# Fitting a helical minibinder to an iron-containing alcohol dehydrogenase

The site on this iron-containing alcohol dehydrogenase from Alphaproteobacteria posed a problem of mixed chemistry: its helices presented hydrophobic side chains, hydroxyl groups and both kinds of charge close together. A binder covering such a surface has to make up for the water it strips from polar groups. All structures and binding outcomes here were predicted by computer, not measured.

Target sequence: MARKLASIIVFAAHIEYHLERALWVLEEIDPRGIRPTTDAKPISELIAMLASHAAGIADEKVRGLLETWCHAARSGFSLRHDIAHGVSLKMQTTLFFLRNPRWQGEVRKREFSKFHCDVSILEMIRASMATLLRIIGTISENKTRLADIANPLALSALREARSTLGEFADRFYNPTFEKY

Starting binder, 94 residues: MSEAERARSSGLYVAVDAYHTTKKNKVLLLHLKAKRAREGGDRDGERALVEEARETAKKAIETISELLPPDEAAPKPDELNDALNDFLDWAASG

Predicted starting complex, target first:
């Protein structure tokens, strides 16, 4: 159980690293020459930047790949936030992650959340995050590989990751959470 | 250029690996839903989920075998098959 939790956190960190680099590749930014627009952005804003880039792509396969990736990533980082910032409570084989509600002015920033999982749920989250990392890492390596990875199998894999992560995230999803 | 080299250069290997991983996850999710169905007394729903898991695994293996050259289909630890067998063992125990 603890090993899967650690893997989810490590994969999330690697996804964020590669997402930033993928945005540099796609926007043709040289981060060594100027401060990139991605600098110091929270993960939710980086995901939104990728989705915005995707919306301008004419190739339906590439657009669909990136949009699906962004959708799945939003769910994955919502779950990562519950794991990383929640107060954990273990009851036998089940972990609970509890988070107090938060406000920003008069607007509810975040509802009270309770996420619970066992080893199987953690494995499903871990493997879905690994899929997101595998794909974004390939894109961050070279822009020309985007066309190669935009194929029916990769899209099917991302749709399954979106569905799996969404299954666990949708019970406690709060749109204001994506600011982070 | 061999079929294996074309598959790697086209990104197919990355996609196939991702596809296999997510089909293992699908089997794990079906197992979770089947546990929920059993707890609720829905034995017909449980059996339907077991059969869906069998078909998911079968289709995934067939799809990969059709896309990869035989030398790239060499055995590795098969987490998909392990997930299916765990589910089937659980189903048989109840």
């Amino acid at each position: 159980m603890a090993r899967k939790l650690a893997s989810i956190i490590v994969f999330a960190a690697h996804i964020e690293y590669h997402l930033e680099r993928a945005l540099w590749v796609l926007e043709e930014i040289d981060p060594r020459g100027i401060r990139p627009t991605t600098d110091a952005k929270p993960i939710s804003e980086l995901i939104a930047m990728l989705a915005s880039h995707a919306a301008g792509i004419a190739d339906e396969k590439v657009r669909g790949l990136l949009e699906t990736w962004c959708h799945a990533a939003r769910s994955g980082f919502s779950l990562r936030h519950d794991i990383a910032h929640g107060v954990s409570l273990k009851m036998q084989t089940t972990l609970f992650f509890l988070r107090n509600p938060r406000w920003q002015g008069e607007v509810r920033k975040r509802e009270f959340s309770k996420f619970h999982c066992d080893v199987s749920i953690l494995e499903m989250i871990r493997a879905s995050m690994a899929t997101l990392l595998r794909i974004i890492g390939t894109i961050s390596e070279n822009k020309t590989r985007l066309a190669d990875i935009a194929n029916p199998l990769a899209l099917s894999a991302l749709r399954e990751a979106r569905s799996t992560l969404g299954e666990f995230a949708d019970r406690f999803y709060n749109p204001t959470f994506e600011k982070y | 250029m061999s079929e294996a080299e074309r598959a790697r250069s086209s990104g197919l290997y990355v996609a196939v690996d991702a596809y296999h991983t997510t089909k293992k996850n699908k089997v794990l999710l079906l197992h979770l839903k089947a546990k929920r169905a059993r707890e609720g007394g829905d034995r017909d729903g449980e059996r339907a989920l077991v059969e869906e898991a069998r078909e998911t695994a079968k289709k995934a293996i067939e799809t990969i075998s059709e896309l990869l050259p035989p030398d790239e289909a060499a055995p590795k630890p098969d987490e998909l098959n392990d997930a299916l067998n765990d589910f089937l063992d659980w189903a048989a125990s109840g």

Each candidate was made from the current lead, initially the starting binder, and compared with it. Residues belong to the binder unless assigned to the target.

## K33N

Lys33, in helix 1, had no persistent contact with the target. Changing it to asparagine was predicted to be binding-neutral, and the lead stood. Asn33 found no partner either, which probably explained the tie.

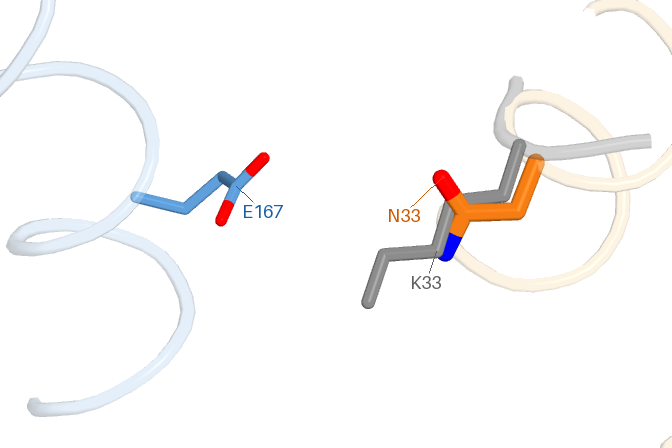
K33N near target Glu167, with the old side chain gray, the new one orange and target residues blue. Dashes in these pictures mark polar contacts in a single prediction; the discussion ignores those that don't recur across predictions.

## K26G

Lys26, in helix 1, only grazed target Glu160. The glycine variant was classed as lowering predicted affinity and was dropped. It could not be placed reliably on the target; glycine's flexibility may have destabilized the helix.

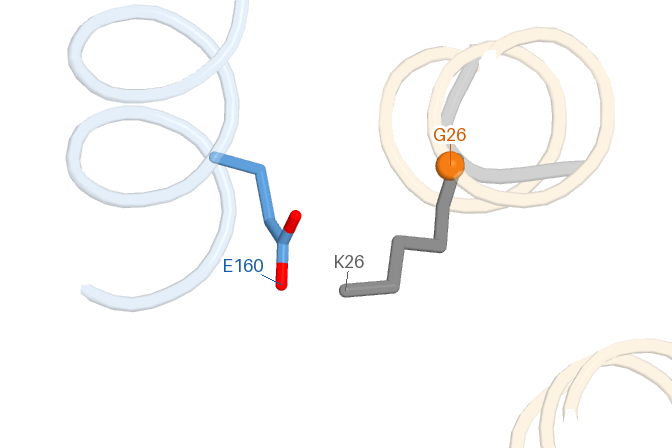
K26G beside target Glu160.

## R8H and L12I

Early in helix 1, Arg8 made no lasting contact and Leu12 brushed target Leu153. Applied together, R8H and L12I were predicted to be detrimental to binding and were discarded. No dependable binding pose emerged. Beta-branched isoleucine might have suited the helix less well, but neither change was tested alone.

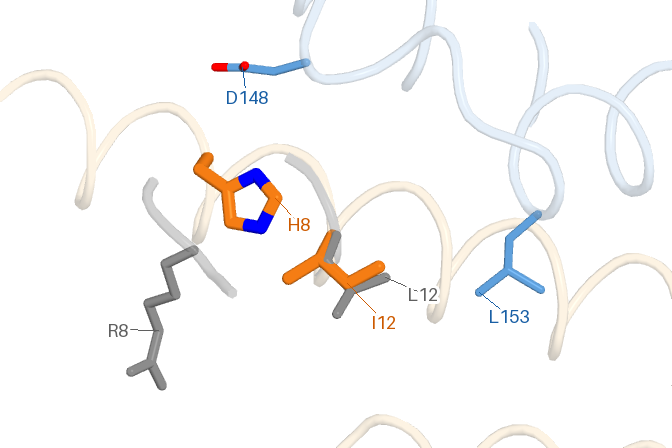
R8H and L12I laid onto the earlier pose, with target Asp148 and Leu153.

## S10L

Ser10, in helix 1, lay at the edge of contact with target Asp148. Modelling placed S10L level with the current lead, which was retained. Leucine just reached target Thr144, apparently burying too little surface to help, and Val14 lost its packing against target Ile149.

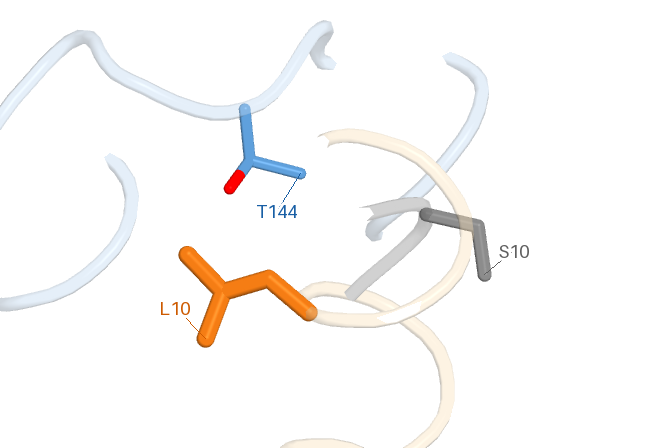
S10L near target Thr144, with the old binder laid onto the new pose.

## L67N

Leu67, in helix 2, rested against target Leu153. The predicted outcome of L67N was a gain of affinity, making this candidate the current lead. Asn67 still packed against that leucine, while Val14 lost contact with target Ile149. These contacts did not explain the gain.

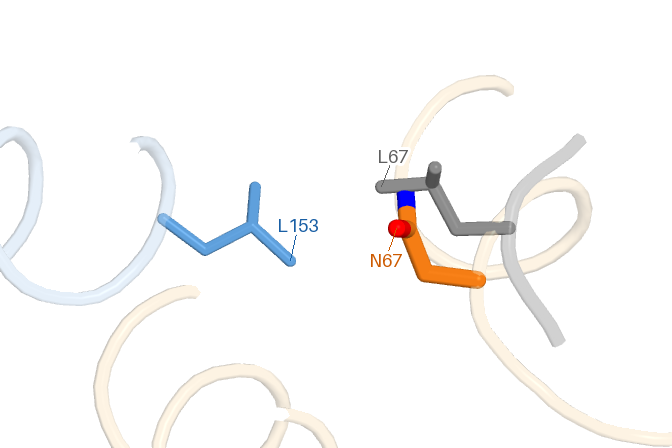
L67N against target Leu153.

## Y13R and A15G

In helix 1, Tyr13 had no regular partner, while Ala15 sat against target Leu153 and Ala154. Y13R with A15G was a predicted winner by a wide margin, and both were carried forward.

Arg13 remained unengaged, and Gly15 only skimmed target Asn151, Leu153 and Ala154. Elsewhere, Ser10 gained a hydrogen bond to target Thr144, and Thr63 settled against target Leu153. Removing the alanine methyl may have let the helix seat closer, though neither change could be credited alone.

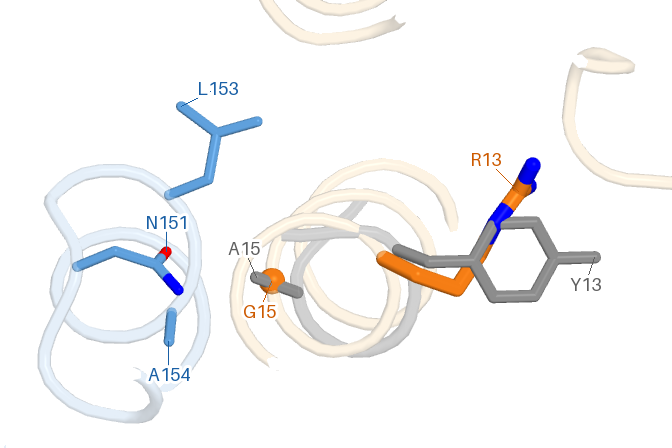
A15G and Y13R with target Asn151, Leu153 and Ala154.

## D17E

Asp17, in helix 1, packed against target Arg134 and formed a salt bridge with it. D17E was computed to be binding-neutral and was not kept. The longer glutamate retained the packing but lost the bridge, suggesting that this ion pair contributed little.

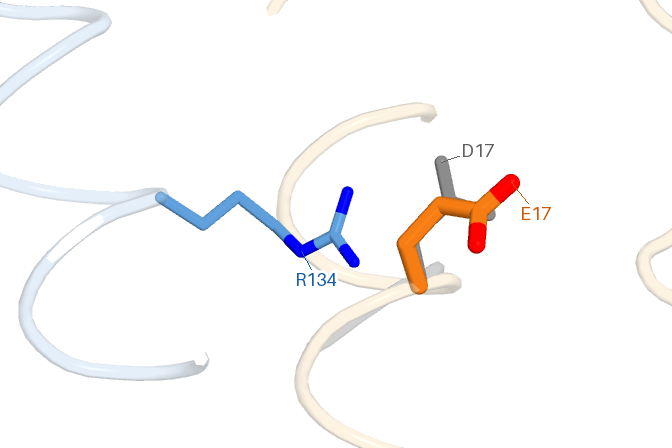
D17E beside target Arg134.

## N25Y and L32V

In helix 1, Asn25 lay against target Met124 and hydrogen-bonded to its backbone and to target Ser128; Leu32 grazed the same methionine. The N25Y, L32V variant was rated affinity-lowering in the prediction and was set aside.

Tyr25 hydrogen-bonded to target Glu123 and Arg126 instead, and Val32 met target Ser120. Lys33 and Arg36 gained salt bridges, but Thr21 lost its packing against target Ala127, as did Thr22 against target Thr131 and Ala157. The bulky ring may have shifted the helix, though valine could also have contributed.

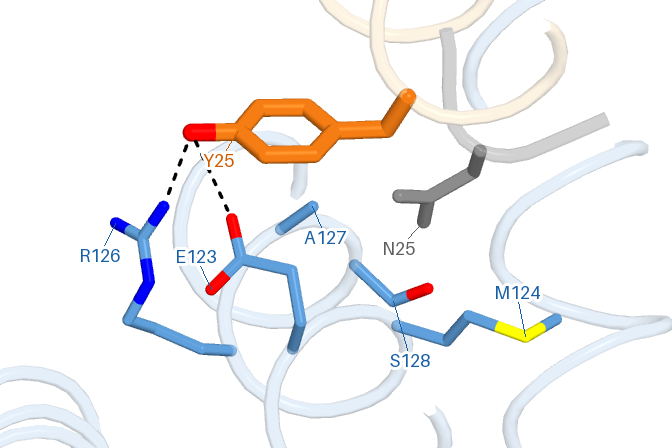
N25Y among target Glu123, Met124, Arg126, Ala127 and Ser128.

## N67S

Asn67, in helix 2, leaned on target Leu153. Applied to this lead, N67S was predicted to be neutral for binding, so asparagine stayed. Serine scarcely reached that leucine, and Thr63 no longer packed against it. With both polar residues faring alike, extensive hydrophobic contact from position 67 seemed unnecessary.

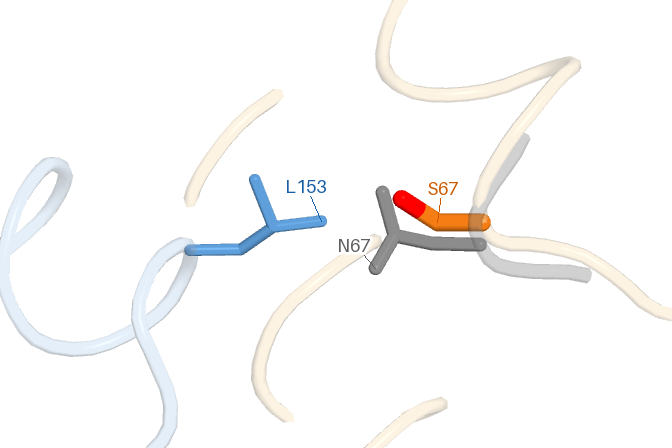
N67S near target Leu153.

## N25G and E39D

Asn25 held its hydrogen bonds to target Met124 and Ser128, while Glu39, farther along helix 1, had no stable contact. Predicted binding put N25G with E39D far below the current lead, and the pair was rejected. Gly25 merely brushed target Met124, and Asp39 stayed unpaired. Lost hydrogen bonds and a looser helix were the likeliest causes, although N25G was not isolated.

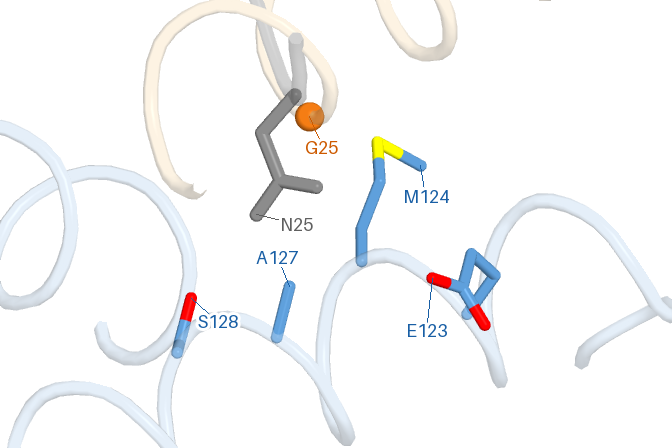
N25G with target Glu123, Met124, Ala127 and Ser128.

## T22F

Thr22, midway along helix 1, nestled against target Thr131, Ala157 and Glu160. For T22F, the prediction was a large loss of affinity, leaving the lead unchanged. Phenylalanine additionally reached target Ser128 and Ala161, but Thr21 left target Ala127, and hydrogen bonds vanished from Ser10 to target Thr144 and from Asn25 to the target Met124 backbone. The rigid, nonpolar ring probably wedged the helix out of position.

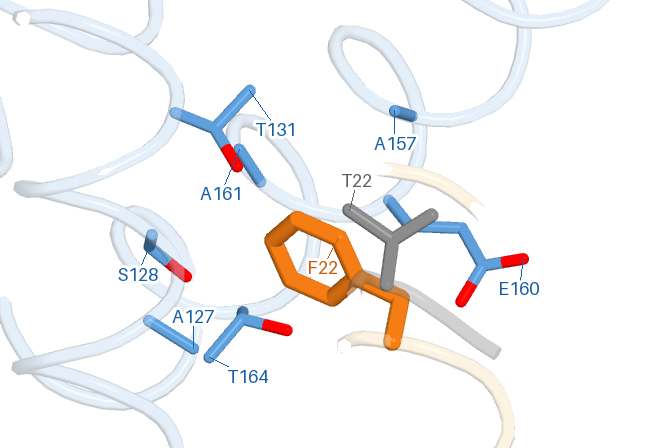
T22F among target Ser128, Thr131, Ala157, Glu160 and Ala161.

## A37L

Ala37, late in helix 1, made glancing contact with target Tyr180. A37L came out neutral for predicted binding and was not adopted. Leucine made no sustained contact, so its added hydrophobic surface apparently went unused.

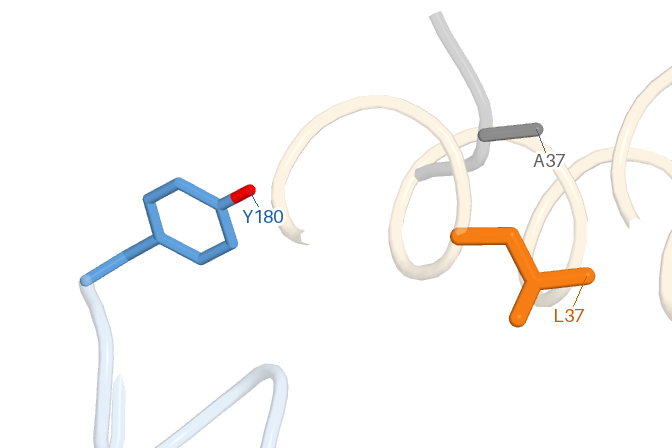
A37L near target Tyr180.

## T22E

Thr22 still sat against target Thr131, Ala157 and Glu160. T22E was a predicted gain for binding and entered the current lead.

Glutamate kept those contacts, added packing against target Ser128 and Ala161, and hydrogen-bonded to the target's Ser128, Thr131 and Ala161 backbone. Lys33 also gained a salt bridge to target Glu167. Phenylalanine had packed against the same five residues, so the advantage probably lay in a flexible chain whose tip could satisfy the pocket's polar groups.

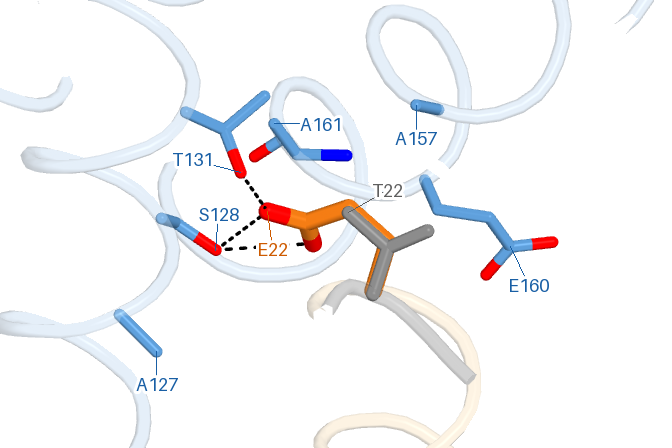
T22E among target Ser128, Thr131, Ala157, Glu160 and Ala161.

## T21E

Thr21, in helix 1, rested on target Ala127. Variant T21E was predicted to be affinity-lowering and was dropped. Glu21 kept that contact and formed a salt bridge with target Arg126, but approached the like charge of target Glu123. The Ser10 hydrogen bond, the Lys33 bridge and Glu22's packing against target Ser128 were lost. Repulsion or added length may have disturbed the fit.

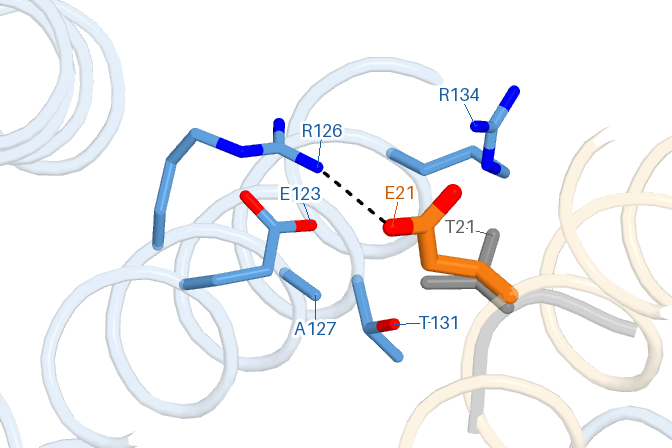
T21E with target Glu123, Arg126, Ala127, Thr131 and Arg134.

## T63I

Thr63, in helix 2, packed against target Leu153. In this binder, T63I was expected to be neutral for binding, and threonine stayed. Isoleucine made the same contact, while Arg36 came near the like charge of target Arg171. Extra hydrophobicity here seemed to bring no net benefit.

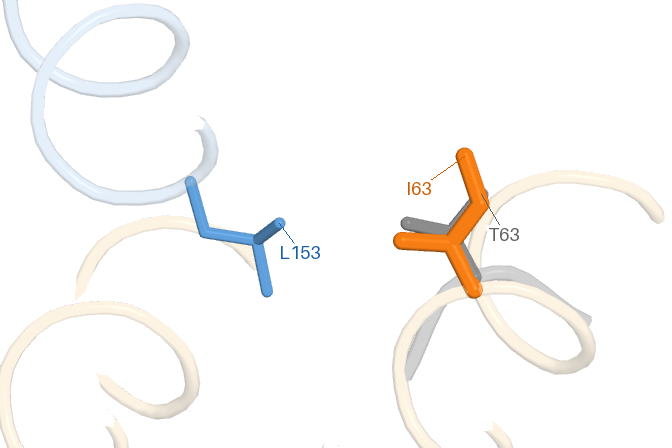
T63I against target Leu153.

## S65T

Ser65, in helix 2, had no consistent target contact. The calculation placed S65T level with the current lead, which stood. Threonine was likewise unengaged. The Lys33 bridge to target Glu167 disappeared, hinting that it was dispensable.

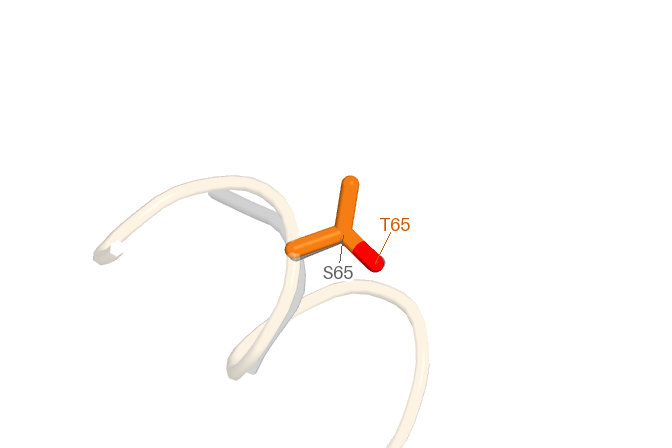
S65T, with no target residue close enough to draw.

## L28K

Leu28, in helix 1, lay against target Met124. The predicted outcome for L28K was essentially unchanged affinity, and leucine was retained. Lysine preserved the packing, presumably through its hydrocarbon stem, while Lys24 lost its salt bridge to target Glu123.

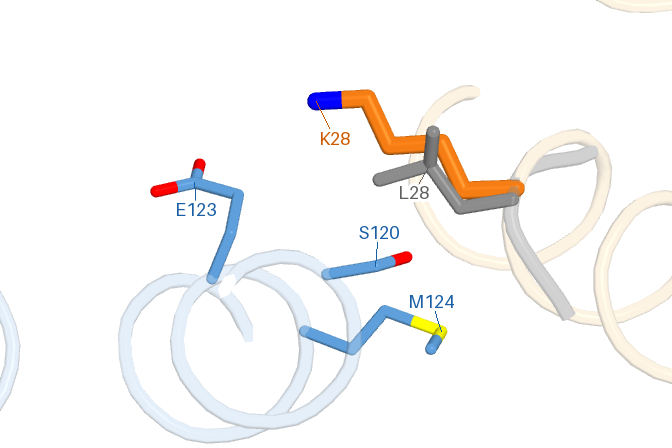
L28K with target Ser120, Glu123 and Met124.

## K23Y and R47K

Lys23, in helix 1, formed a salt bridge with target Glu160; Arg47, in helix 2, had no steady partner. K23Y with R47K was a draw for predicted binding and was not carried forward. Tyr23 hydrogen-bonded to target Ser156 and packed against target Glu160, while Lys47 stayed unengaged. Lys26 took over the bridge, perhaps compensating for its loss.

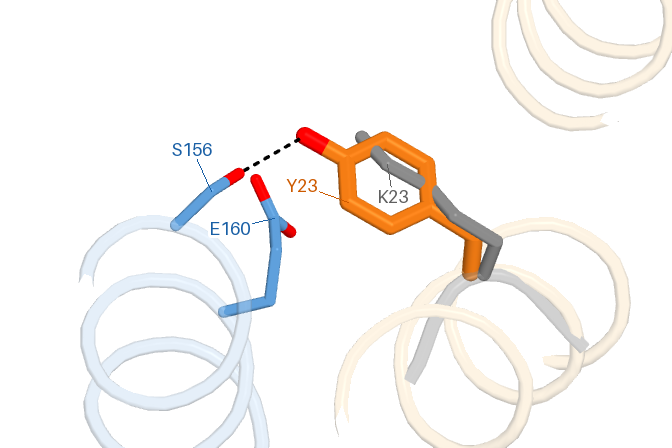
K23Y with target Ser156 and Glu160.

## The final design: Y13R, A15G, T22E and L67N

The best design overall carried these four changes. Its predicted binding was far better than the starting binder's, and its interface was modelled with confidence.

Final sequence: MSEAERARSSGLRVGVDAYHTEKKNKVLLLHLKAKRAREGGDRDGERALVEEARETAKKAIETISENLPPDEAAPKPDELNDALNDFLDWAASG

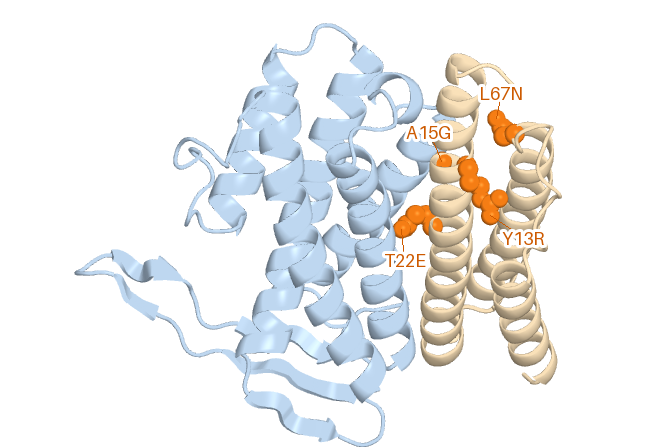
The final complex, with the target pale blue, the binder pale orange and side chains that differ from the start as orange spheres.

## What this target wanted from a binder

The predictions favored an interface carried by helix 1, with polar side chains at its center: glutamate at 22, bonding to target Ser128, Thr131 and the Ala161 backbone, and asparagine at 25, bonding to target Ser128 and the Met124 backbone. Hydrophobic packing flanked them, with Leu28 and Leu29 on target Met124, Leu32 on target Ile121 and Phe168, and Val16 and Tyr19 on target Leu153. Near that leucine, the predictions preferred a small polar residue at 67 and glycine at 15, the latter tested only alongside Arg13.

Individual salt bridges from positions 17, 23, 24 and 33 appeared expendable or replaceable. The predictions disfavored phenylalanine at 22, glutamate at 21, glycine at 26, the R8H and L12I pair, and both candidates that replaced Asn25. New contacts tended not to pay when they displaced those at the center of helix 1.